# Substitutions in a nanobody modelled against Petrotoga DhaL

The target was DhaL, the ADP-binding subunit of PEP-dependent dihydroxyacetone kinase from Petrotoga.

Target sequence: MSCFGVKELAELLQSAVDSIQKIGGAKQGDKTLLDALIPAVLSLKISADAGVALSVAVRKSAQASTFGAEQTKYIVATRGRASYLGERSLQFPDAGATAIGIIFTQIANDIFQNSDGN

Starting nanobody (the binder, numbered sequentially along the chain): QVQLVETGGGLVQPGGSLKLSCAASGSTFGILAMGWYRQAPGKQRELVATMLNSGIIYSEDSVKGRFTISRDNAKNTVYLQMNSLKPEDTAVYYCNAYRYLGTFEQYWGQGTQVTVSS

Computed backbone of the complex, before any changes:
């Protein structure tokens, strides 16, 4: 079996981003799960260039995805004429993007604790 | 298109300092990361330091503690403060930017020579 490393993970997730964009037409900035996934993919691409260990790369990608998810709360505030106070008090990060951040964070924690990668 | 222009390279003695600057111009919307790579004679280009919009920093181990990356987002400019320079830091230093507008694109500057010698 060929080694599965950071570069291969980045390529796998890049393919997922491409497919999600084709199916749904969504892009970064549309307040969807892509707002977390795109930063995570970029982080993995840079981690591959840097030659960091998989555990480090996944932890950084989790941080990037969590940041991306958090930024979606500003997208609602800047895009709609949403009710000024009502929607701001109800506006939270996109649920799908938040789920991506949580999943990546849990994967990073599991890799670190288990040291078994797979 | 994104144009990247590096400045600040030159000849310096071991132990010296230089500050590199790279300004991005053109269609800069969608830039997600800016950073620095270097290529020494006879070697492959390698990541030196990159900063994502989240503030996440990647640095090669050999430059940690000596090189500091920073960004001025209002000017679309990234900096590399290089202290305690060593002969092995001699290389052409390239500015790099990642942009995402439906796909990931990388942009490269022309490079600036840094030479560390007695």
């Amino acid at each position: 079996m060929s080694c599965f490393g950071v570069k291969e993970l980045a390529e796998l997730l890049q393919s997922a981003v491409d497919s999600i964009q084709k199916i749904g037409g969504a892009k970064q900035g549309d307040k969807t799960l892509l707002d977390a996934l795109i930063p995570a993919v970029l982080s993995l691409k840079i981690s591959a260039d840097a030659g960091v260990a998989l555990s480090v790369a996944v932890r950084k990608s989790a941080q990037a995805s969590t940041f991306g998810a958090e930024q979606t709360k500003y997208i609602v505030a800047t895009r709609g004429r949403a009710s000024y106070l009502g929607e701001r008090s109800l506006q939270f990060p996109d649920a799908g993007a938040t789920a991506i951040g949580i999943i990546f964070t849990q994967i990073a924690n599991d890799i670190f604790q288990n040291s078994d990668g797979n | 298109q994104v144009q990247l222009v590096e400045t600040g390279g030159g000849l310096v003695q071991p132990g010296g300092s230089l500050k590199l600057s790279c300004a991005a111009s053109g269609s800069t919307f969608g830039i997600l990361a800016m950073g620095w790579y270097r290529q020494a004679p006879g070697k492959q280009r390698e990541l030196v330091a990159t900063m994502l919009n989240s503030g996440i920093i990647y640095s090669e181990d050999s430059v940690k503690g000596r090189f500091t990356i920073s960004r001025d987002n209002a000017k679309n400019t990234v900096y590399l403060q290089m202290n305690s320079l060593k002969p092995e830091d001699t290389a052409v230093y390239y500015c790099n930017a990642y942009r995402y507008l439906g796909t990931f694109e990388q942009y490269w500057g022309q490079g600036t020579q840094v030479t560390v010698s007695s």

All structures and changes in binding were predicted by computation, and none was checked by measurement.

## Trial 1: S54Y, Y100W, F104N

The S54Y/Y100W/F104N variant was a worse predicted binder than the incumbent, the starting design. In CDR3, F104 had covered target Q14, I38, V41, L42 and K45, whereas the small, polar asparagine reached only K45. W100 lost the hydrogen bond to target Q21, and binder G102 lost its own. Y54 in CDR2 added target Q71, but this probably could not offset the uncovered hydrophobic surface.

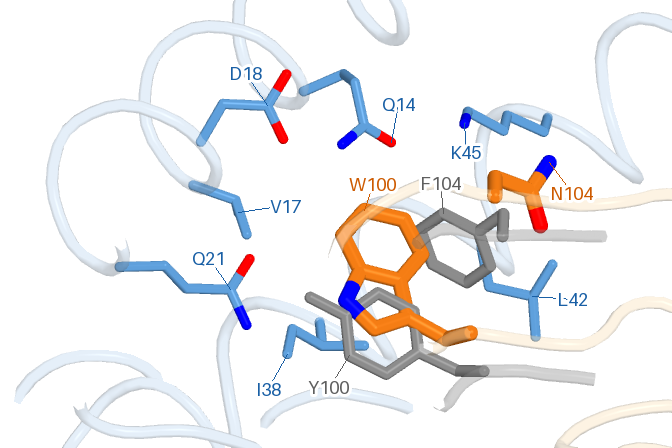
Y100W and F104N near target Q21, I38 and K45, with old side chains gray, new ones orange and target residues blue. Dashes in these pictures mark polar contacts in a single prediction; the text follows the consensus of the predictions, so the two can differ.

## Trial 2: L52K

With L52K, predicted binding became far worse. The CDR2 leucine had rested against target S43 and I46, and the variant had no reliable pose. A long, positively charged side chain was probably hard to accommodate beside the nonpolar I46.

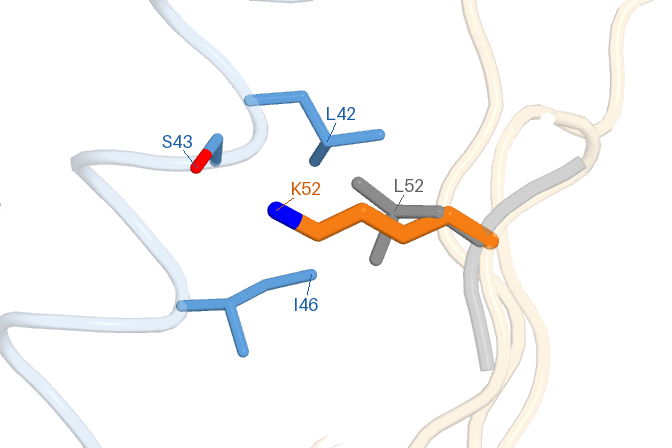
L52K laid onto the earlier pose, beside target L42, S43 and I46.

## Trial 3: L52F, N53K, Y58F

L52F, N53K and Y58F together appeared to diminish predicted affinity. Among these CDR2 residues, F52 added target L42, while K53 made no stable contact. Lacking a hydroxyl, F58 gave up the hydrogen bonds to target S43 and S47. Binder G102 also lost its bond to target Q21, and no single cause could be separated.

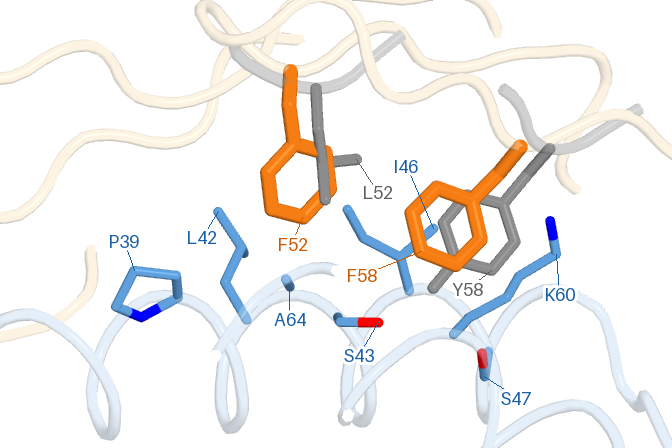
Y58F and L52F near target L42, S43, I46 and S47.

## Trial 4: T50L, L52V, Y58E

When T50L, L52V and Y58E were introduced, predicted binding declined sharply, and no dependable pose emerged. All three original CDR2 residues had contacted target I46. Reshaping two of them while exchanging an aromatic ring for a charge may have disrupted the packing around it.

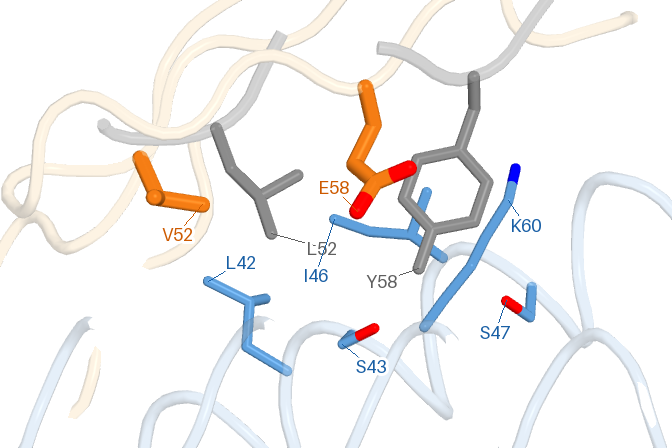
Y58E and L52V near target S43, I46 and K60.

## Trial 5: N53V, Y100W, F104Y

The N53V/Y100W/F104Y variant was predicted to bind about as well as the incumbent, which was retained. Y104 preserved the phenylalanine's contacts and hydrogen-bonded to the backbone of target I38. W100 traded its bond to target Q21 for packing against Q21 and V17, and V53, like the asparagine, only grazed target F67. The contrast with trial 1 suggested that a ring at 104 mattered.

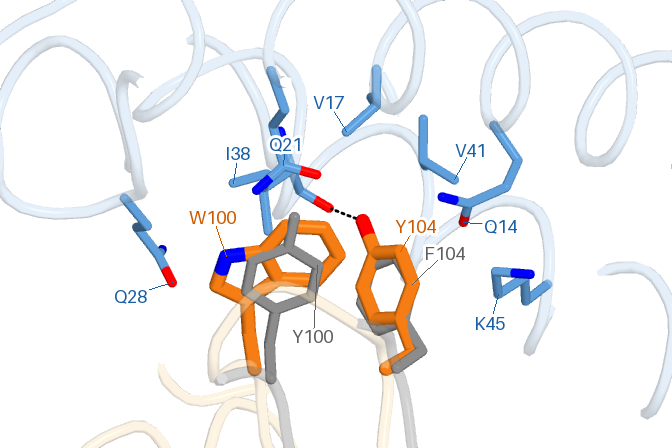
F104Y and Y100W near target V17, Q21, I38 and V41.

## Trial 6: F29S, Y58F, G102A

With F29S, Y58F and G102A, predicted binding improved, and this variant became the incumbent. F58 still lay against target S43, I46, S47 and K60 without the tyrosine's hydrogen bonds, so those appeared dispensable. A102 kept the backbone bond to target Q21, and CDR1 position 29 remained without steady contact. Binder L52 left target I46, and binder Y98 lost its bond to target D49. The contacts did not explain the gain, though alanine may have stiffened CDR3.

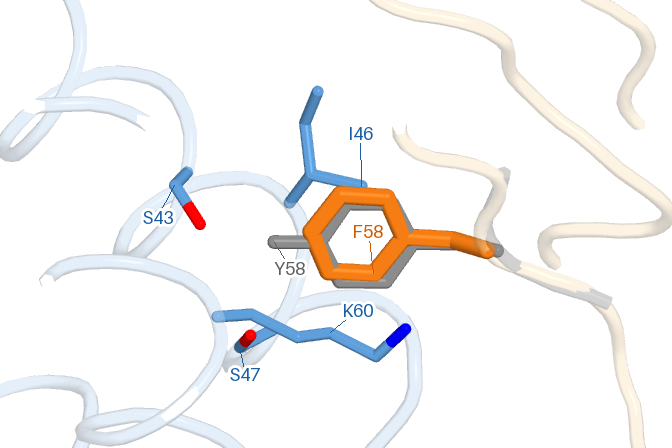
Y58F beside target S43, I46, S47 and K60.

## Trial 7: L32M, Y100L, F104Q

L32M, Y100L and F104Q appeared to diminish predicted affinity greatly. M32 in CDR1 added target Q28, but L100 only brushed target I38, and Q104 made no lasting contact. The pose shifted, breaking backbone bonds from binder I57 and A102 to target K60 and Q21, respectively. Losing the hydrophobic ring at 104 was a plausible contributor.

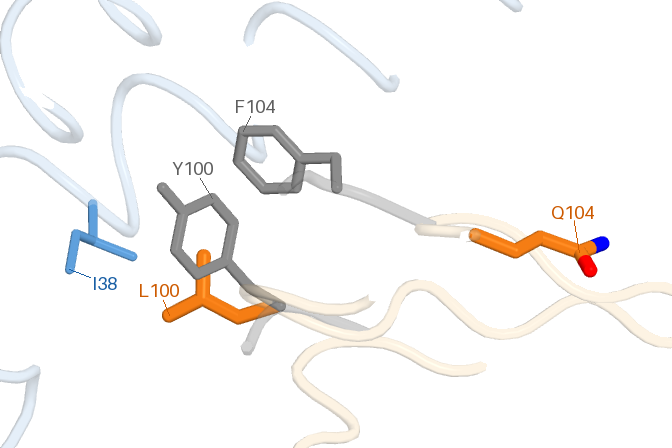
F104Q and Y100L near target I38, with the old binder laid onto the new pose.

## Trial 8: F58Y, Y100Q, F104D

When F58Y, Y100Q and F104D were introduced, predicted binding fell steeply, leaving no credible pose. Tyrosine at 58 had been compatible with the starting pose, so the CDR3 substitutions were likelier causes. They removed both rings from target I38 and put a charge where F104 had covered target V41 and L42.

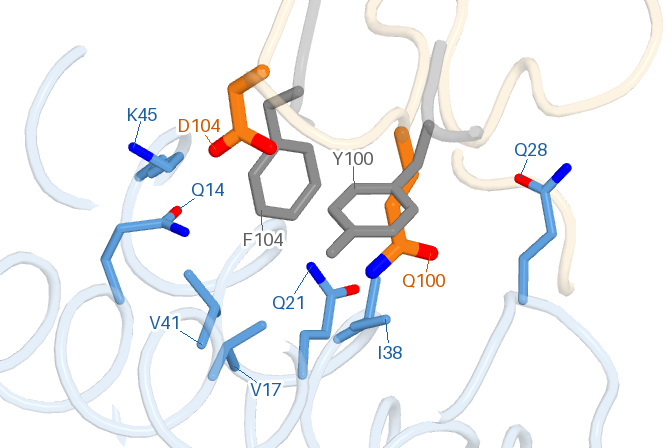
F104D and Y100Q laid onto the earlier pose, near target Q21, I38 and V41.

## Trial 9: L101R

The L101R variant was about as good a predicted binder as the incumbent and was not adopted. The CDR3 leucine had only skimmed target Q28, and arginine likewise skimmed target Q21. The side chain was probably exposed enough to carry a charge.

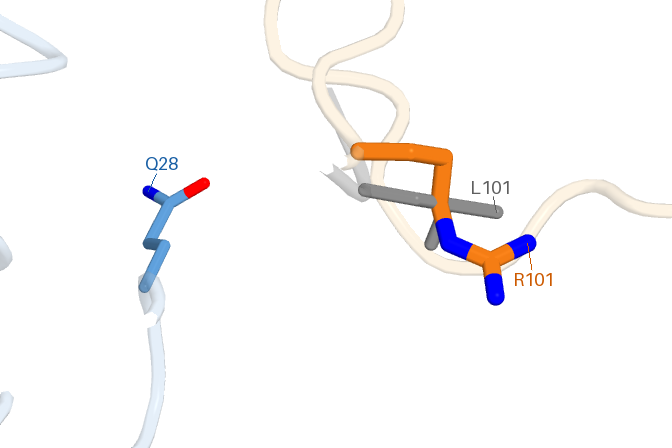
L101R near target Q28.

## Trial 10: N53L, F58E, F104Y

With N53L, F58E and F104Y, predicted binding worsened. L53 packed against target F67, and Y104 added hydrogen bonds to the backbone of target I38 and L42. E58 formed a salt bridge with target K60 and a hydrogen bond to S47, but left S43. These polar gains may not have repaid the lost ring and the cost of stripping water from a carboxylate.

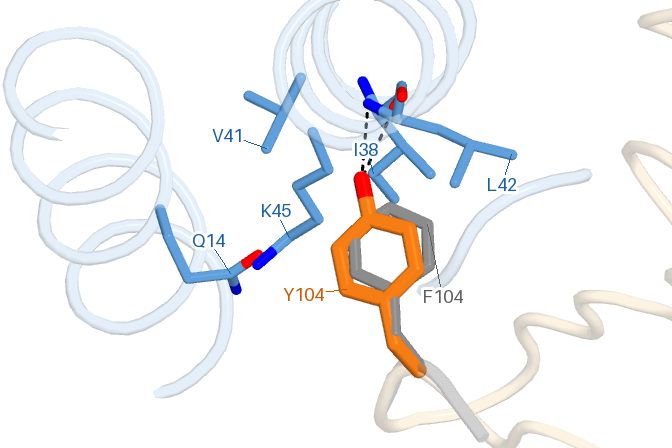
F104Y among target Q14, I38, V41, L42 and K45.

## Trial 11: L101T

L101T appeared to leave predicted affinity intact, and the incumbent stood. Threonine made only glancing contact with target Q21 and K27, in place of leucine's with Q28. As with arginine, the side chain seemed to contribute little.

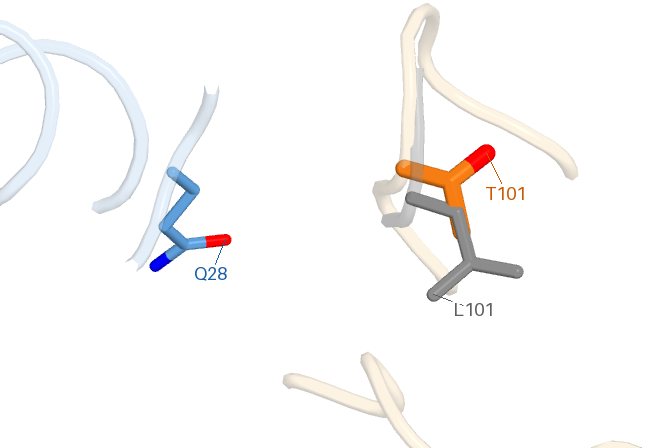
L101T near target Q28.

## Trial 12: Y100V

When Y100V was introduced, predicted binding improved, and the substitution was carried forward. Valine kept the contact with target I38 but gave up target Q21, which instead bonded to the backbone of binder L101. Framework residues Y37 and L47 gained packing against target D49. The compact, branched side chain may have let the binder settle closer while still covering I38.

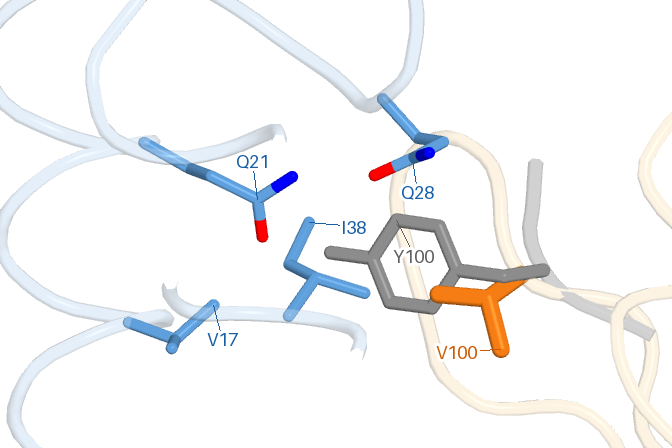
Y100V near target V17, Q21, Q28 and I38.

## Trial 13: T50A, I56L, L101I

The T50A/I56L/L101I variant was a better predicted binder than the incumbent and replaced it. Binder A50 still touched target I46, and L56 in CDR2 kept target K60 and Q63 while releasing A64. I101 lost the bond to target Q21, retained a backbone-to-backbone bond with target Q28 and, along with binder A102, packed against target K27. Binder A33 gained target L42, while binder L52 left target S43. A closer fit was plausible, but no substitution could be credited alone.

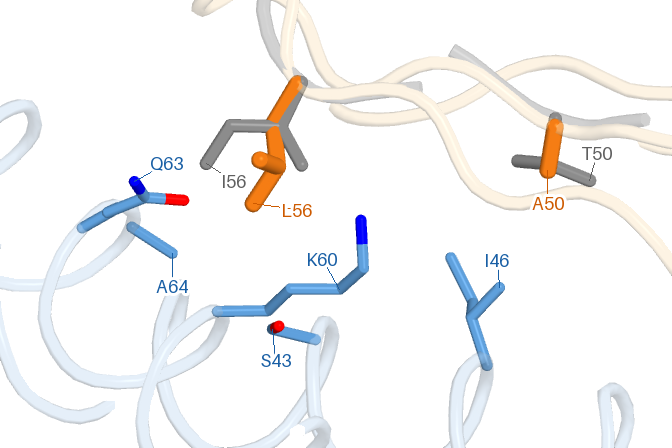
I56L and T50A near target I46, K60, Q63 and A64.

## Trial 14: A33F, S59F, Y98I

With A33F, S59F and Y98I, predicted binding became much worse, and no pose could be assigned reliably. Both A33 in CDR1 and Y98 in CDR3 had contacted target L42, whereas S59 had no steady contact. A ring in place of the small alanine may have crowded L42.

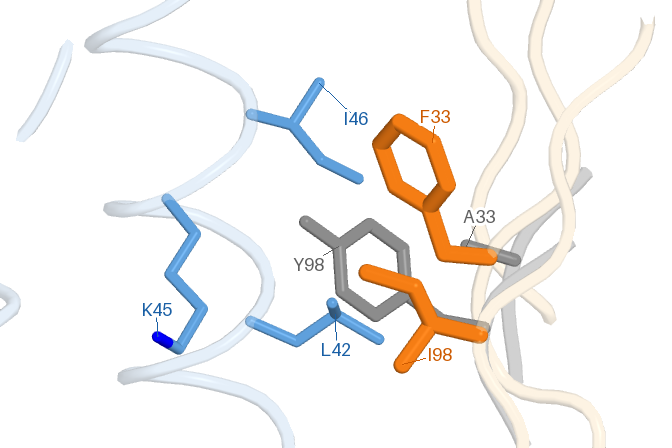
A33F and Y98I laid onto the earlier pose, near target L42, K45 and I46.

## Trial 15: A33W, A50Y, I57Q

A33W, A50Y and I57Q appeared to diminish predicted affinity severely, with no trustworthy pose. The two alanines had sat directly against target L42 and I46, where large rings probably lacked room. I57 had bonded to target K60 through its backbone, which glutamine could in principle also do.

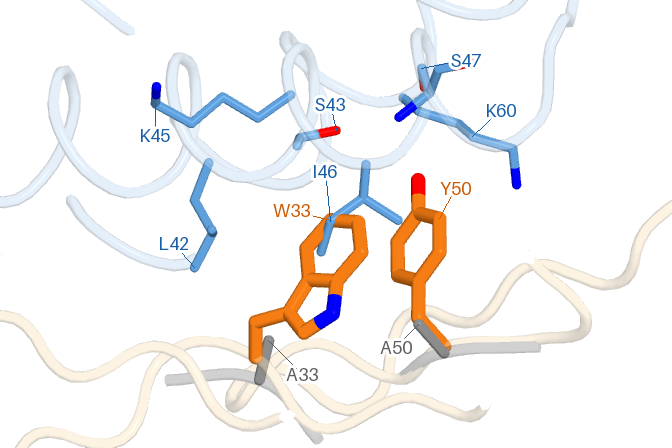
A33W and A50Y laid onto the earlier pose, near target L42 and I46.

## Trial 16: L32P, L52E, F104W

When L32P, L52E and F104W were introduced, predicted binding declined. W104 added target V17 and a hydrogen bond to D18, and E52 moved from target L42 to S43 and I46, bonding to the S43 backbone. However, P32 lost target Q28, and the neighbouring CDR3 backbone lost its bond to Q28, while binder A102 left target Q21 and K27. Binder I101 took over a bond to Q21. The looser hold on the target's K27–Q28 loop may have outweighed the gains.

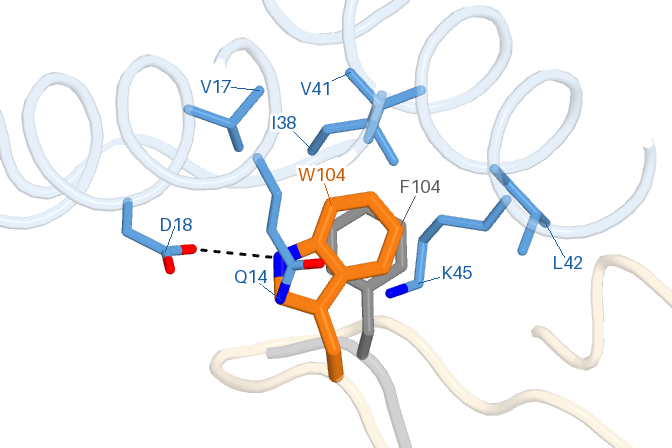
F104W near target V17, D18, I38 and V41.

## Trial 17: L56Q, Y98N, A102S

The L56Q/Y98N/A102S variant was a worse predicted binder than the incumbent. Q56 hydrogen-bonded to target S43, Q63 and the K60 backbone, and N98 still touched target L42. S102 kept the bond to target Q21 but lost K27. All three substitutions increased polarity, and the new bonds probably did not compensate for reduced nonpolar packing.

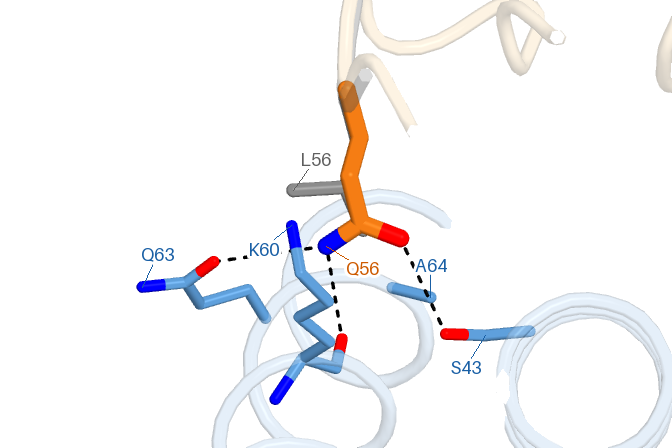
L56Q near target S43, K60, Q63 and A64.

## Trial 18: T28I

With T28I, predicted binding stayed about where it was, and the substitution was not kept. Neither side chain at this CDR1 position touched the target consistently, so the added hydrophobicity presumably had nothing to act on.

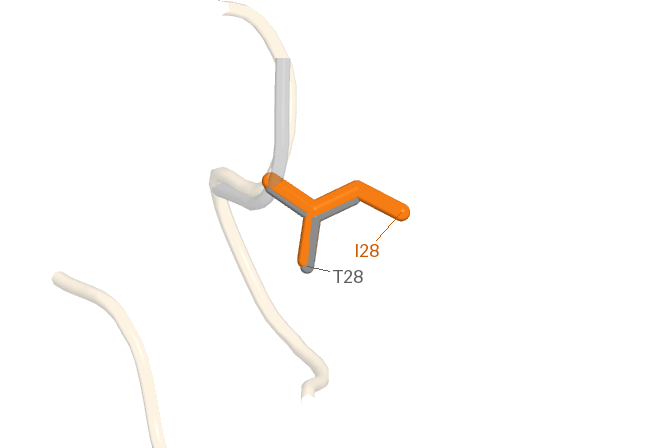
T28I, with no target residue close enough to be drawn.

## Trial 19: S54Y, L56W, I101L

S54Y, L56W and I101L appeared to diminish predicted affinity. Y54 reached well beyond target F67 and hydrogen-bonded to target Q28 and D35, while W56 moved from target K60 toward A64 and F67. L101 exchanged target K27 and Q28 for a backbone bond to Q21. Binder I57 lost its bond to target K60, and binder L32 left target L42. The bulky rings may have made new contacts at the expense of established ones.

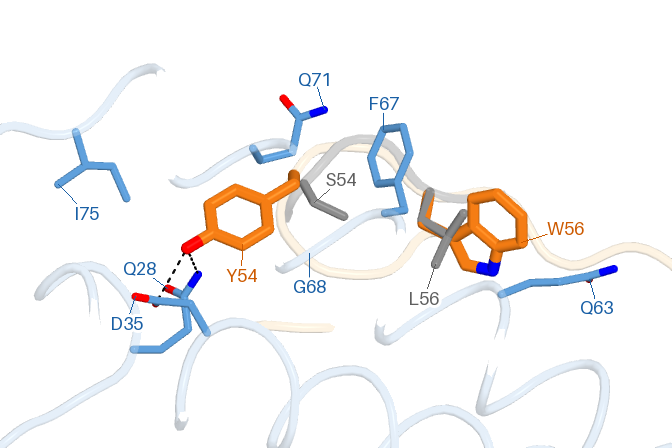
S54Y and L56W near target Q28, D35, Q63 and F67, with the old binder laid onto the new pose.

## The resulting design

The best design came from trial 13 and carried F29S, T50A, I56L, Y58F, Y100V, L101I and G102A. It was predicted to bind far better than the starting nanobody, with a confidently modelled interface.

Final sequence: QVQLVETGGGLVQPGGSLKLSCAASGSTSGILAMGWYRQAPGKQRELVAAMLNSGLIFSEDSVKGRFTISRDNAKNTVYLQMNSLKPEDTAVYYCNAYRVIATFEQYWGQGTQVTVSS

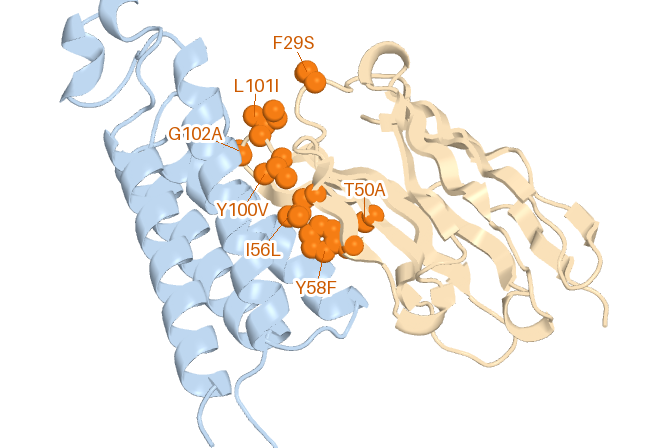
The final complex, with the target pale blue, the binder pale orange and side chains that differ from the start as orange spheres.

## What the predictions favored

The predictions favored nonpolar coverage of the target's helical face around I38, V41, L42 and I46. On the binder, this meant phenylalanine at 104 (tyrosine was tolerated in one combination), compact valine at 100, and L32, L52 and Y98 against target L42. Small residues at 33 and 50 suited the close approach to target L42 and I46. An aromatic ring at 58 and an aliphatic residue at 56 covered the region around target K60.

The favored polar contacts came mostly from the binder backbone, at 57, 101 and 102, to target K60, Q28 and Q21, respectively. Framework Y37 also bonded to target D49. The side chains at binder positions 28 and 101 were tolerant of substitution.

The predictions disfavored lysine at 52, as well as combinations containing nonaromatic polar residues at 104, glutamate at 58 or large rings at 33. Additional side-chain hydrogen bonds, and even a salt bridge, did not reliably improve predicted binding. Because most substitutions were tested in groups, only the effects of L52K, Y100V, L101R, L101T and T28I were isolated.